# Swapping residues in a nanobody designed against excinuclease ABC subunit C

The target was a Bacteroidota sequence from excinuclease ABC subunit C, a DNA repair protein, and may represent just one domain.

Target sequence: MEIGVYILYCRNERFYVGSTNDLERRIFSHQNGYVKATKNILPIKLVAFIPCSDLKSARQFEYKIKKMKSRKYTEQLVLEYAV

Starting nanobody: QVQLVESGGGLVQAGDSLRLSCAASGRLFSIFSYGWFRQALGKEREFVAVIIGLGGSTYYTDSVKGRFTISRDNAKNTVYLQMNSLKPEDTAVYYCARANWFEGSSPLEESEVDYWGQGTQVTVSS

In silico complex, binder last:
Amino acid sequence: MEIGVYILYCRNERFYVGSTNDLERRIFSHQNGYVKATKNILPIKLVAFIPCSDLKSARQFEYKIKKMKSRKYTEQLVLEYAV
Amino acid sequence: QVQLVESGGGLVQAGDSLRLSCAASGRLFSIFSYGWFRQALGKEREFVAVIIGLGGSTYYTDSVKGRFTISRDNAKNTVYLQMNSLKPEDTAVYYCARANWFEGSSPLEESEVDYWGQGTQVTVSS
Repeated sequence: MEIGVYILYCRNERFYVGSTNDLERRIFSHQNGYVKATKNILPIKLVAFIPCSDLKSARQFEYKIKKMKSRKYTEQLVLEYAV
Repeated sequence: QVQLVESGGGLVQAGDSLRLSCAASGRLFSIFSYGWFRQALGKEREFVAVIIGLGGSTYYTDSVKGRFTISRDNAKNTVYLQMNSLKPEDTAVYYCARANWFEGSSPLEESEVDYWGQGTQVTVSS
């Protein structure tokens, strides 16, 4: 199981930032339209993954990224943690 | 970054079988989709087969259905193309490709590929 922060690039050309304790299950949910936030902006691409030690750390980092409100910062993370 | 390394190409006779391998580097192999394209001399590169990540569905171009089988081994980060009943028309450079999405209705298009292998030559003599 992969725990961490993931970044999606969506059809609307925006990034979606999320955290998970099971990356495969979470990506499967996005791809199948089960996630309200992204179901109307499919297809999505997994562009970055930032491994974390546990879900609490992942949620804290997700919050930090979202609070930055900076596409440039998110793009820098994508370059550093590209999948 | 991801690297895709094909192997298993060669010269064979019509009717023979050949198995291509594509070793993928990097993490998260099971999430991505992988496919094979081929390019014959003087022709555009064309879709051959794809195996979809996380669902495992497979799709084939019509000319290879029933003869070619795409598969993957998640433990070895490797994609295979088993090619049976080979014909001279199958002669081409075969490319491994990775795609970063799932869509269950159409062939994989080149615009959807984010990483390509270097290619391996398959030559089928009559």

The target site combined helical residues (L23, E24, I27, F28, Q31, Y81), strand residues (I44, K45, L46, F49, P51) and loop residues (E2, A82, V83). Nothing was measured in a lab: every structure and every effect here was computed.

Numbering runs sequentially along each chain, without an antibody scheme. All swaps were in the nanobody, and each variant was compared with its parent, the best design up to that point.

## Variant 1

L28->R, S30->R, L54->I and Y115->F together were predicted to be damaging. The variant had no reliable pose. In the parent's CDR1, L28 had rested against target E2, L23, F49 and V83, while S30 hydrogen-bonded to target E24. Arginine may suit that largely hydrophobic L28 patch poorly, but no swap was isolated.

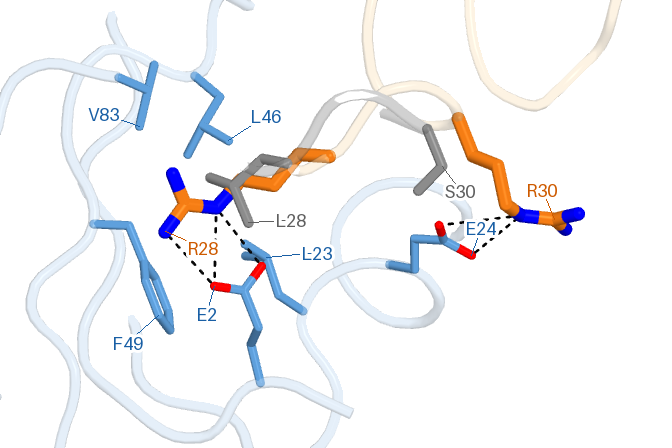
L28->R and S30->R near target E2, L23, E24 and F49, with old side chains gray, new ones orange and target residues blue. Dashes in these pictures mark polar contacts in a single prediction; the discussion ignores those that don't recur across predictions.

## Variant 2

N100->M was predicted to be severely damaging. This CDR3 asparagine had lain against target K45 and L46, hydrogen-bonding to the L46 backbone. Methionine lacks the polar amide, which may explain why no credible complex emerged.

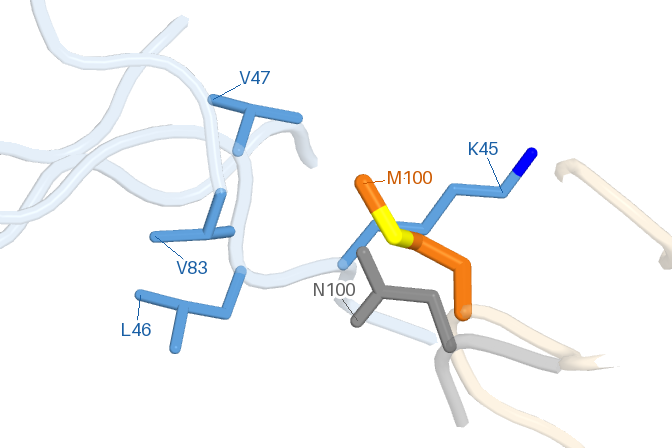
N100->M beside target K45 and L46.

## Variant 3

Combining L28->K, S30->R, I31->Y and W101->S was predicted to do heavy damage. The binder's placement became uncertain. I31 had fitted against target L23, E24 and L46, whereas W101 only grazed target Q31 and I44. Added charge and bulk in CDR1 were plausible causes.

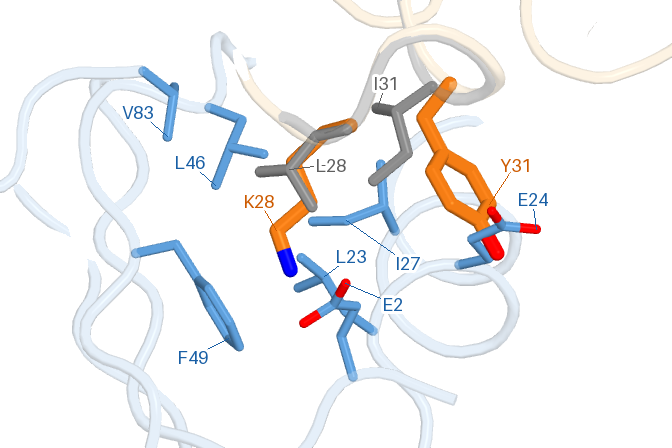
L28->K and I31->Y, overlaid on the parent's pose, near target L23, E24, L46 and F49.

## Variant 4

For R98->I, the prediction was strongly damaging. R98, in CDR3, had hydrogen-bonded to the backbone of V83, the target's last residue. Isoleucine has neither arginine's reach nor its donor groups, a likely reason the pose could no longer be trusted.

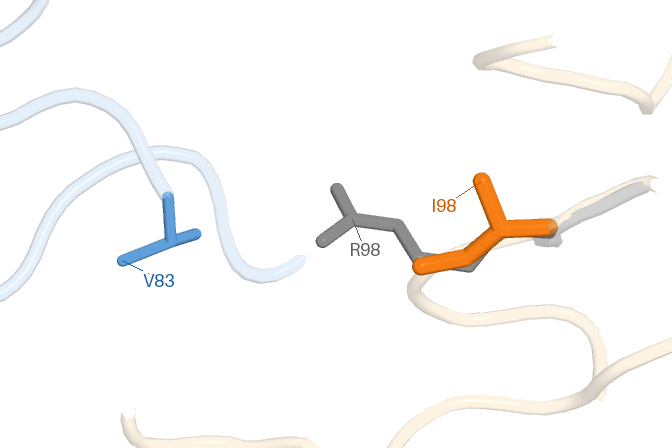
R98->I, overlaid on the parent's pose, near target V83.

## Variant 5

L54->W was predicted to be damaging. The CDR2 leucine had covered target E24, I27 and F28, but tryptophan kept only F28, while binder I31 picked up target I27. The broad ring probably fitted this helix face less well than a compact aliphatic side chain.

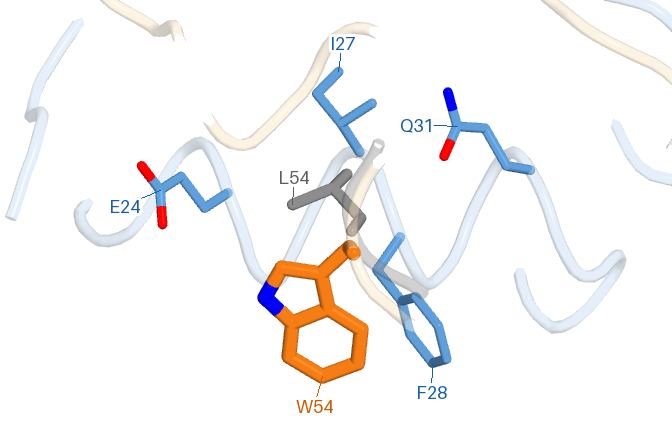
L54->W beside target E24, I27 and F28.

## Variant 6

The set F29->L, S33->N, N100->G and P107->K was predicted to be very damaging. No dependable pose remained. Only N100 had made steady target contacts, so losing its side chain was the obvious suspect, although the other swaps could have reshaped the loops.

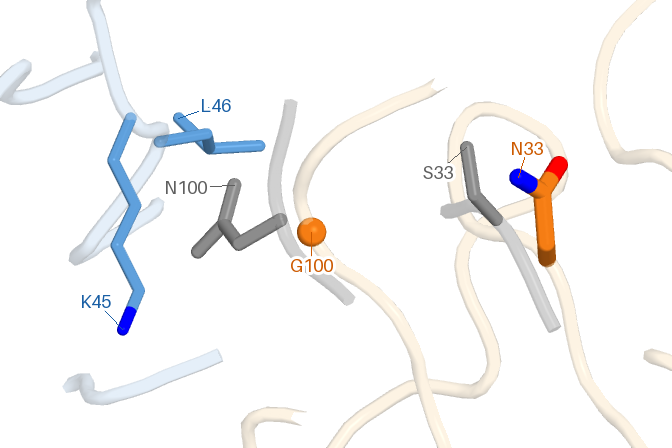
N100->G and S33->N, with target K45 and L46.

## Variant 7

Pairing S30->G with L54->I was predicted to be damaging. I54 retained leucine's contacts with target E24, I27 and F28, but G30 only brushed E24, where serine had made a hydrogen bond. That lost bond seemed the likelier cause, though neither swap was tested alone.

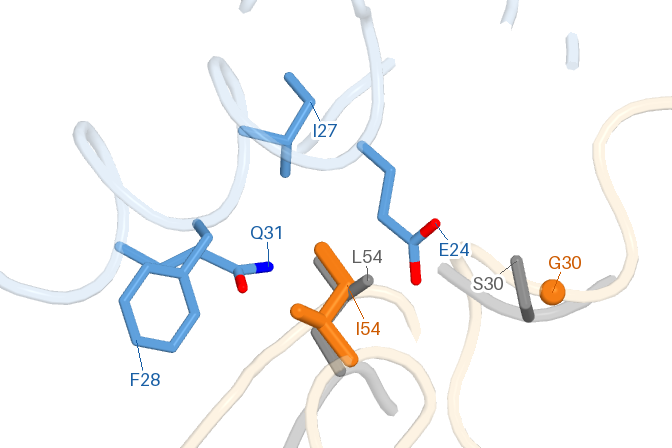
L54->I and S30->G near target E24, I27 and F28.

## Variant 8

I31->V, L54->Y, N100->V and W101->T were jointly predicted to be highly damaging. The complex could not be modelled with confidence. The variant shortened a side chain touching target L23, placed another ring by target F28 and removed the amide beside target L46, and any of these might have contributed.

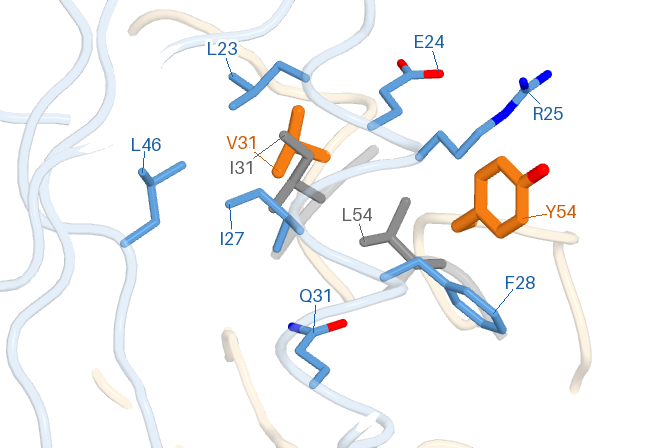
I31->V and L54->Y near target L23, E24, I27 and F28.

## Variant 9

With L28->S, L54->E, N100->Q and Y115->W, severe damage was predicted. No convincing pose was found. Both leucines had covered hydrophobic target surface and were now polar, with E54 possibly repelled by target E24. Glutamine preserved the amide at 100, but the other swaps obscured its effect.

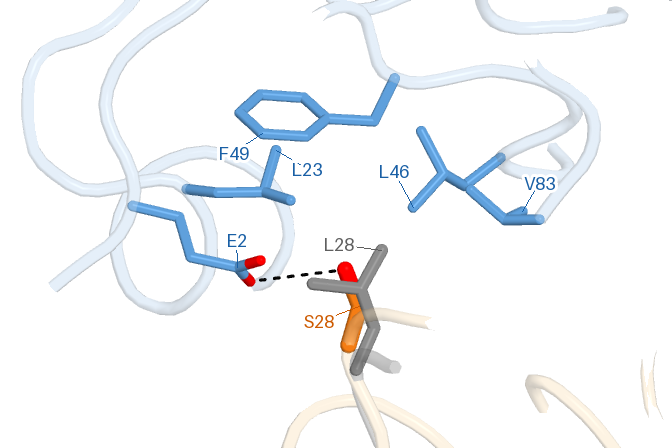
L28->S near target E2, L23, F49 and V83.

## Variant 10

W101->L with F102->Y was predicted to be strongly advantageous. Where tryptophan had skimmed target Q31 and I44, L101 nestled against target I27, I44, K45 and L46, and made a backbone hydrogen bond with Q31. Binder F32 also reached target L46, and binder E103 reached target Q31.

Position 102 had no steady target contact before or after. The smaller leucine probably let CDR3 settle between helix and strand, but an indirect contribution from tyrosine could not be excluded. This variant became the parent.

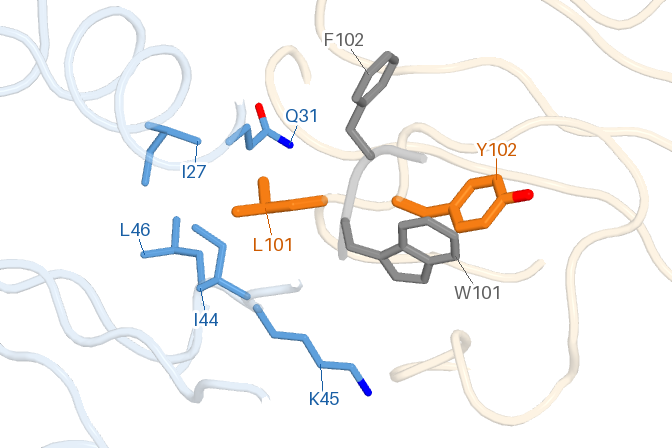
W101->L and F102->Y, with target I27, Q31, I44, K45 and L46.

## Variant 11

F32->L plus R98->K was predicted to be badly damaging. The binding mode became unclear. F32 had contacted target L46 and V83, and R98 had bonded to the V83 backbone. Both swaps preserved general chemistry, suggesting that shape or reach mattered at one or both positions.

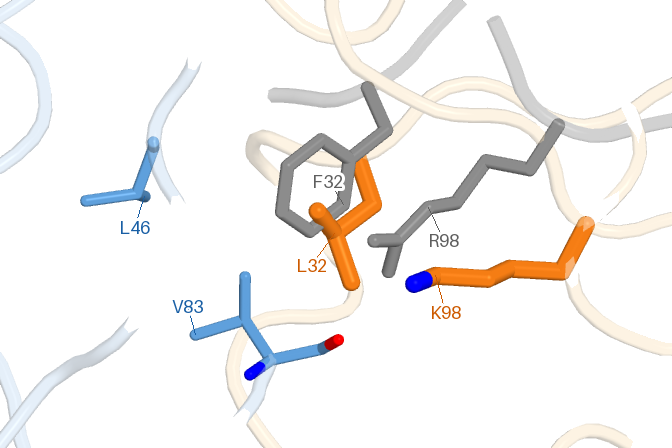
F32->L and R98->K near target L46 and V83.

## Variant 12

Together, R27->F, S30->T, N100->I and Y115->F were predicted to be severely damaging. No pose was reliable. In the parent, R27 had touched target F49 and formed a salt bridge with target E2, which phenylalanine cannot make. The N100 amide was also removed, so the cause remained ambiguous.

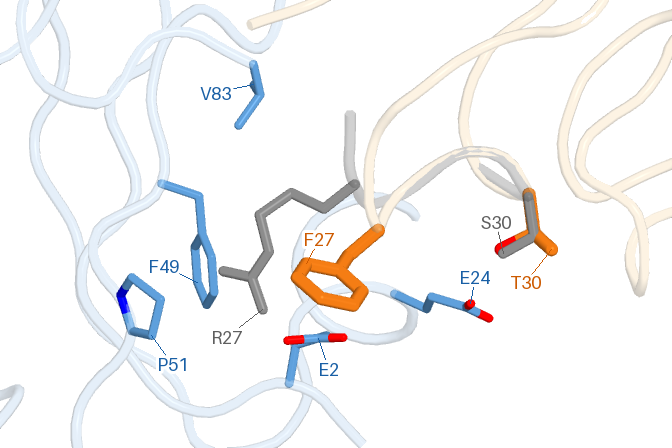
R27->F and S30->T, overlaid on the parent's pose, near target E2, E24 and F49.

## Variant 13

The prediction for S30->I, I31->T, N100->R and L101->R was heavy damage. The nanobody had no well-defined placement. Two arginines now replaced residues that had touched target K45, inviting charge repulsion, while isoleucine could not reproduce serine's bond to target E24. Their separate effects were unknown.

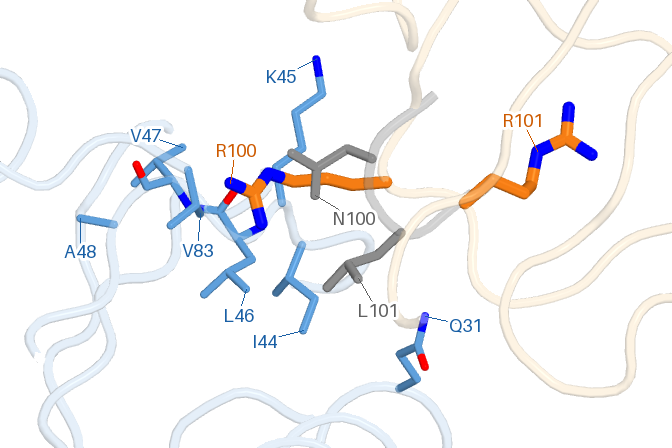
L101->R and N100->R, overlaid on the parent's pose, near target I44, K45 and L46.

## Variant 14

N100->T alone was predicted to be very damaging. The parent's contact with target K45 and bond to the L46 backbone gave way to an uncertain pose. Threonine is polar too, so the position probably needed asparagine's particular geometry.

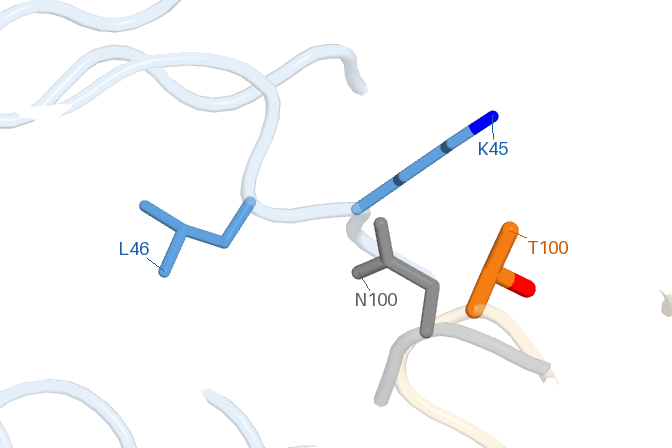
N100->T beside target K45 and L46.

## Variant 15

On its own, Y115->F was predicted to be advantageous. This CDR3 residue only grazed target V83, with or without its hydroxyl, so its own contacts did not explain the gain. Elsewhere, binder E103 acquired a hydrogen bond to target Q31. The swap was carried forward, showing that a useful change had been hidden within variants 1 and 12.

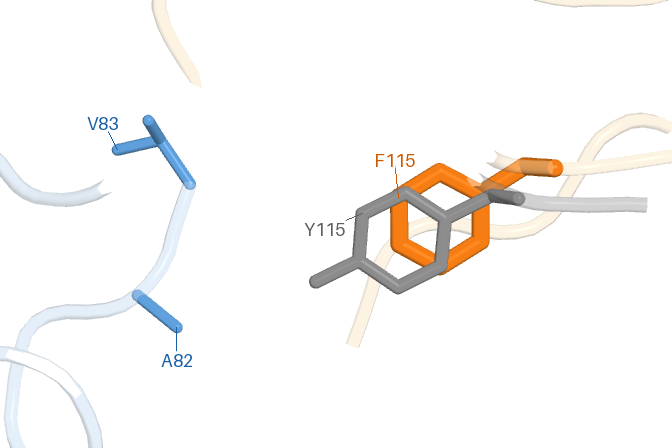
Y115->F near target A82 and V83.

## Variant 16

S30->D was predicted to be strongly damaging. Serine's hydrogen-bond partner had been target E24, so aspartate probably brought two negative charges together. The model offered no trustworthy pose.

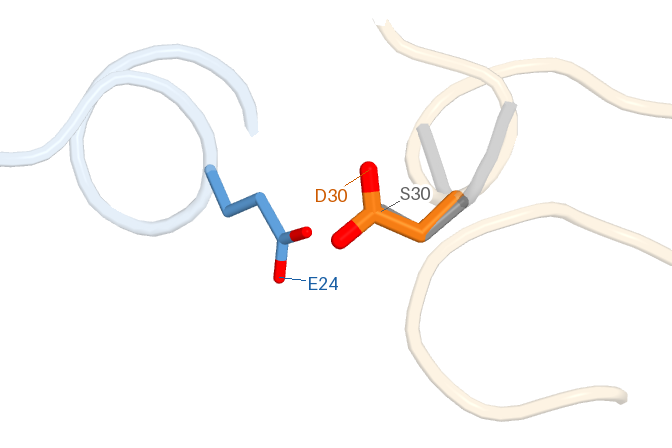
S30->D, overlaid on the parent's pose, beside target E24.

## Variant 17

Making N100->W and E103->N together was predicted to be highly damaging. W100 lay against target I44 and K45 but lacked the bond to the L46 backbone. N103 kept only a glancing contact with target Q31, and binder L101 lost its bond to Q31 too. Binder R27 traded target E2 and its packing against F49 for backbone bonds to F49 and Y81. The loss of CDR3 hydrogen bonds probably outweighed the new contacts.

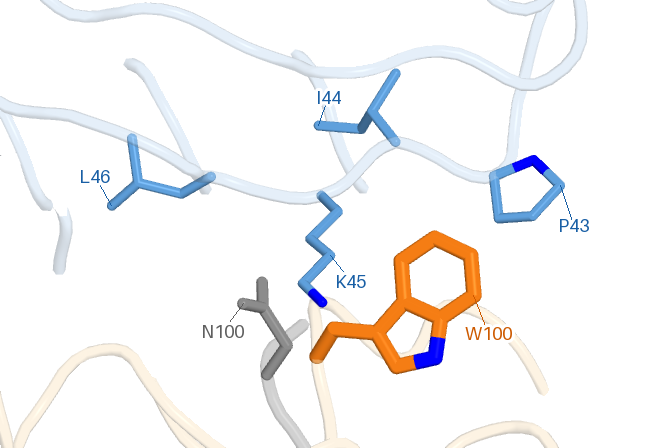
N100->W beside target I44, K45 and L46.

## Variant 18

S30->H, Y34->M, L54->I and P107->S were collectively predicted to be advantageous. H30 hydrogen-bonded to target E2 instead of E24, and I54 kept the contacts with target E24, I27 and F28. Positions 34 and 107 made no steady target contact before or after.

Binder R27 gave up its salt bridge to target E2 and its packing against F49, bonding instead to the backbones of target F49, Y81 and A82. Binder E103 lost its hydrogen bond to target Q31. The rearranged CDR1 bonds may have helped, but no single swap could be credited. All four were kept.

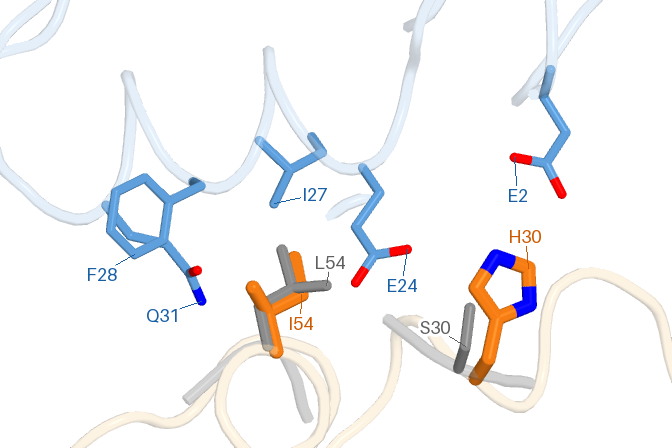
L54->I and S30->H near target E2, E24, I27 and F28.

## The final design and what the target favors

Variant 18 was the best overall, with a confidently modelled interface and a large predicted advantage over the start. It carried S30->H, Y34->M, L54->I, W101->L, F102->Y, P107->S and Y115->F.

Final nanobody: QVQLVESGGGLVQAGDSLRLSCAASGRLFHIFSMGWFRQALGKEREFVAVIIGIGGSTYYTDSVKGRFTISRDNAKNTVYLQMNSLKPEDTAVYYCARANLYEGSSSLEESEVDFWGQGTQVTVSS

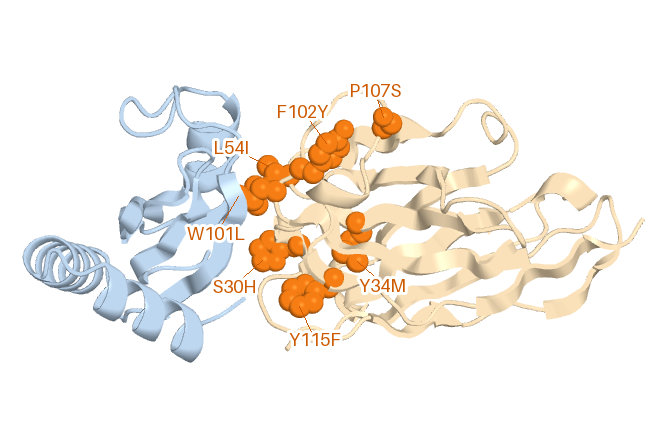
The final complex, with the target pale blue, the nanobody pale orange and changed side chains as orange spheres.

The predictions favored compact hydrophobic side chains on the target's helix and adjoining strand: leucine at binder 101 between target I27 and I44 to L46, and leucine or isoleucine at binder 54 against target I27 and F28. Binder L28 and F32 covered the patch around target L23, L46, F49 and V83, with I31 alongside, though none was varied alone. Phenylalanine was preferred to tyrosine at binder 115.

The favored polar contacts were largely to the target's backbone: binder N100 to L46, R98 to V83, and R27 to F49, Y81 and A82. At binder 30, the best designs had serine or histidine bonding to a target glutamate.

The predictions argued against replacing N100 or R98, putting aspartate at 30 or using tryptophan at 54. Less directly, they also disfavored charged side chains at 28, 54 and 101.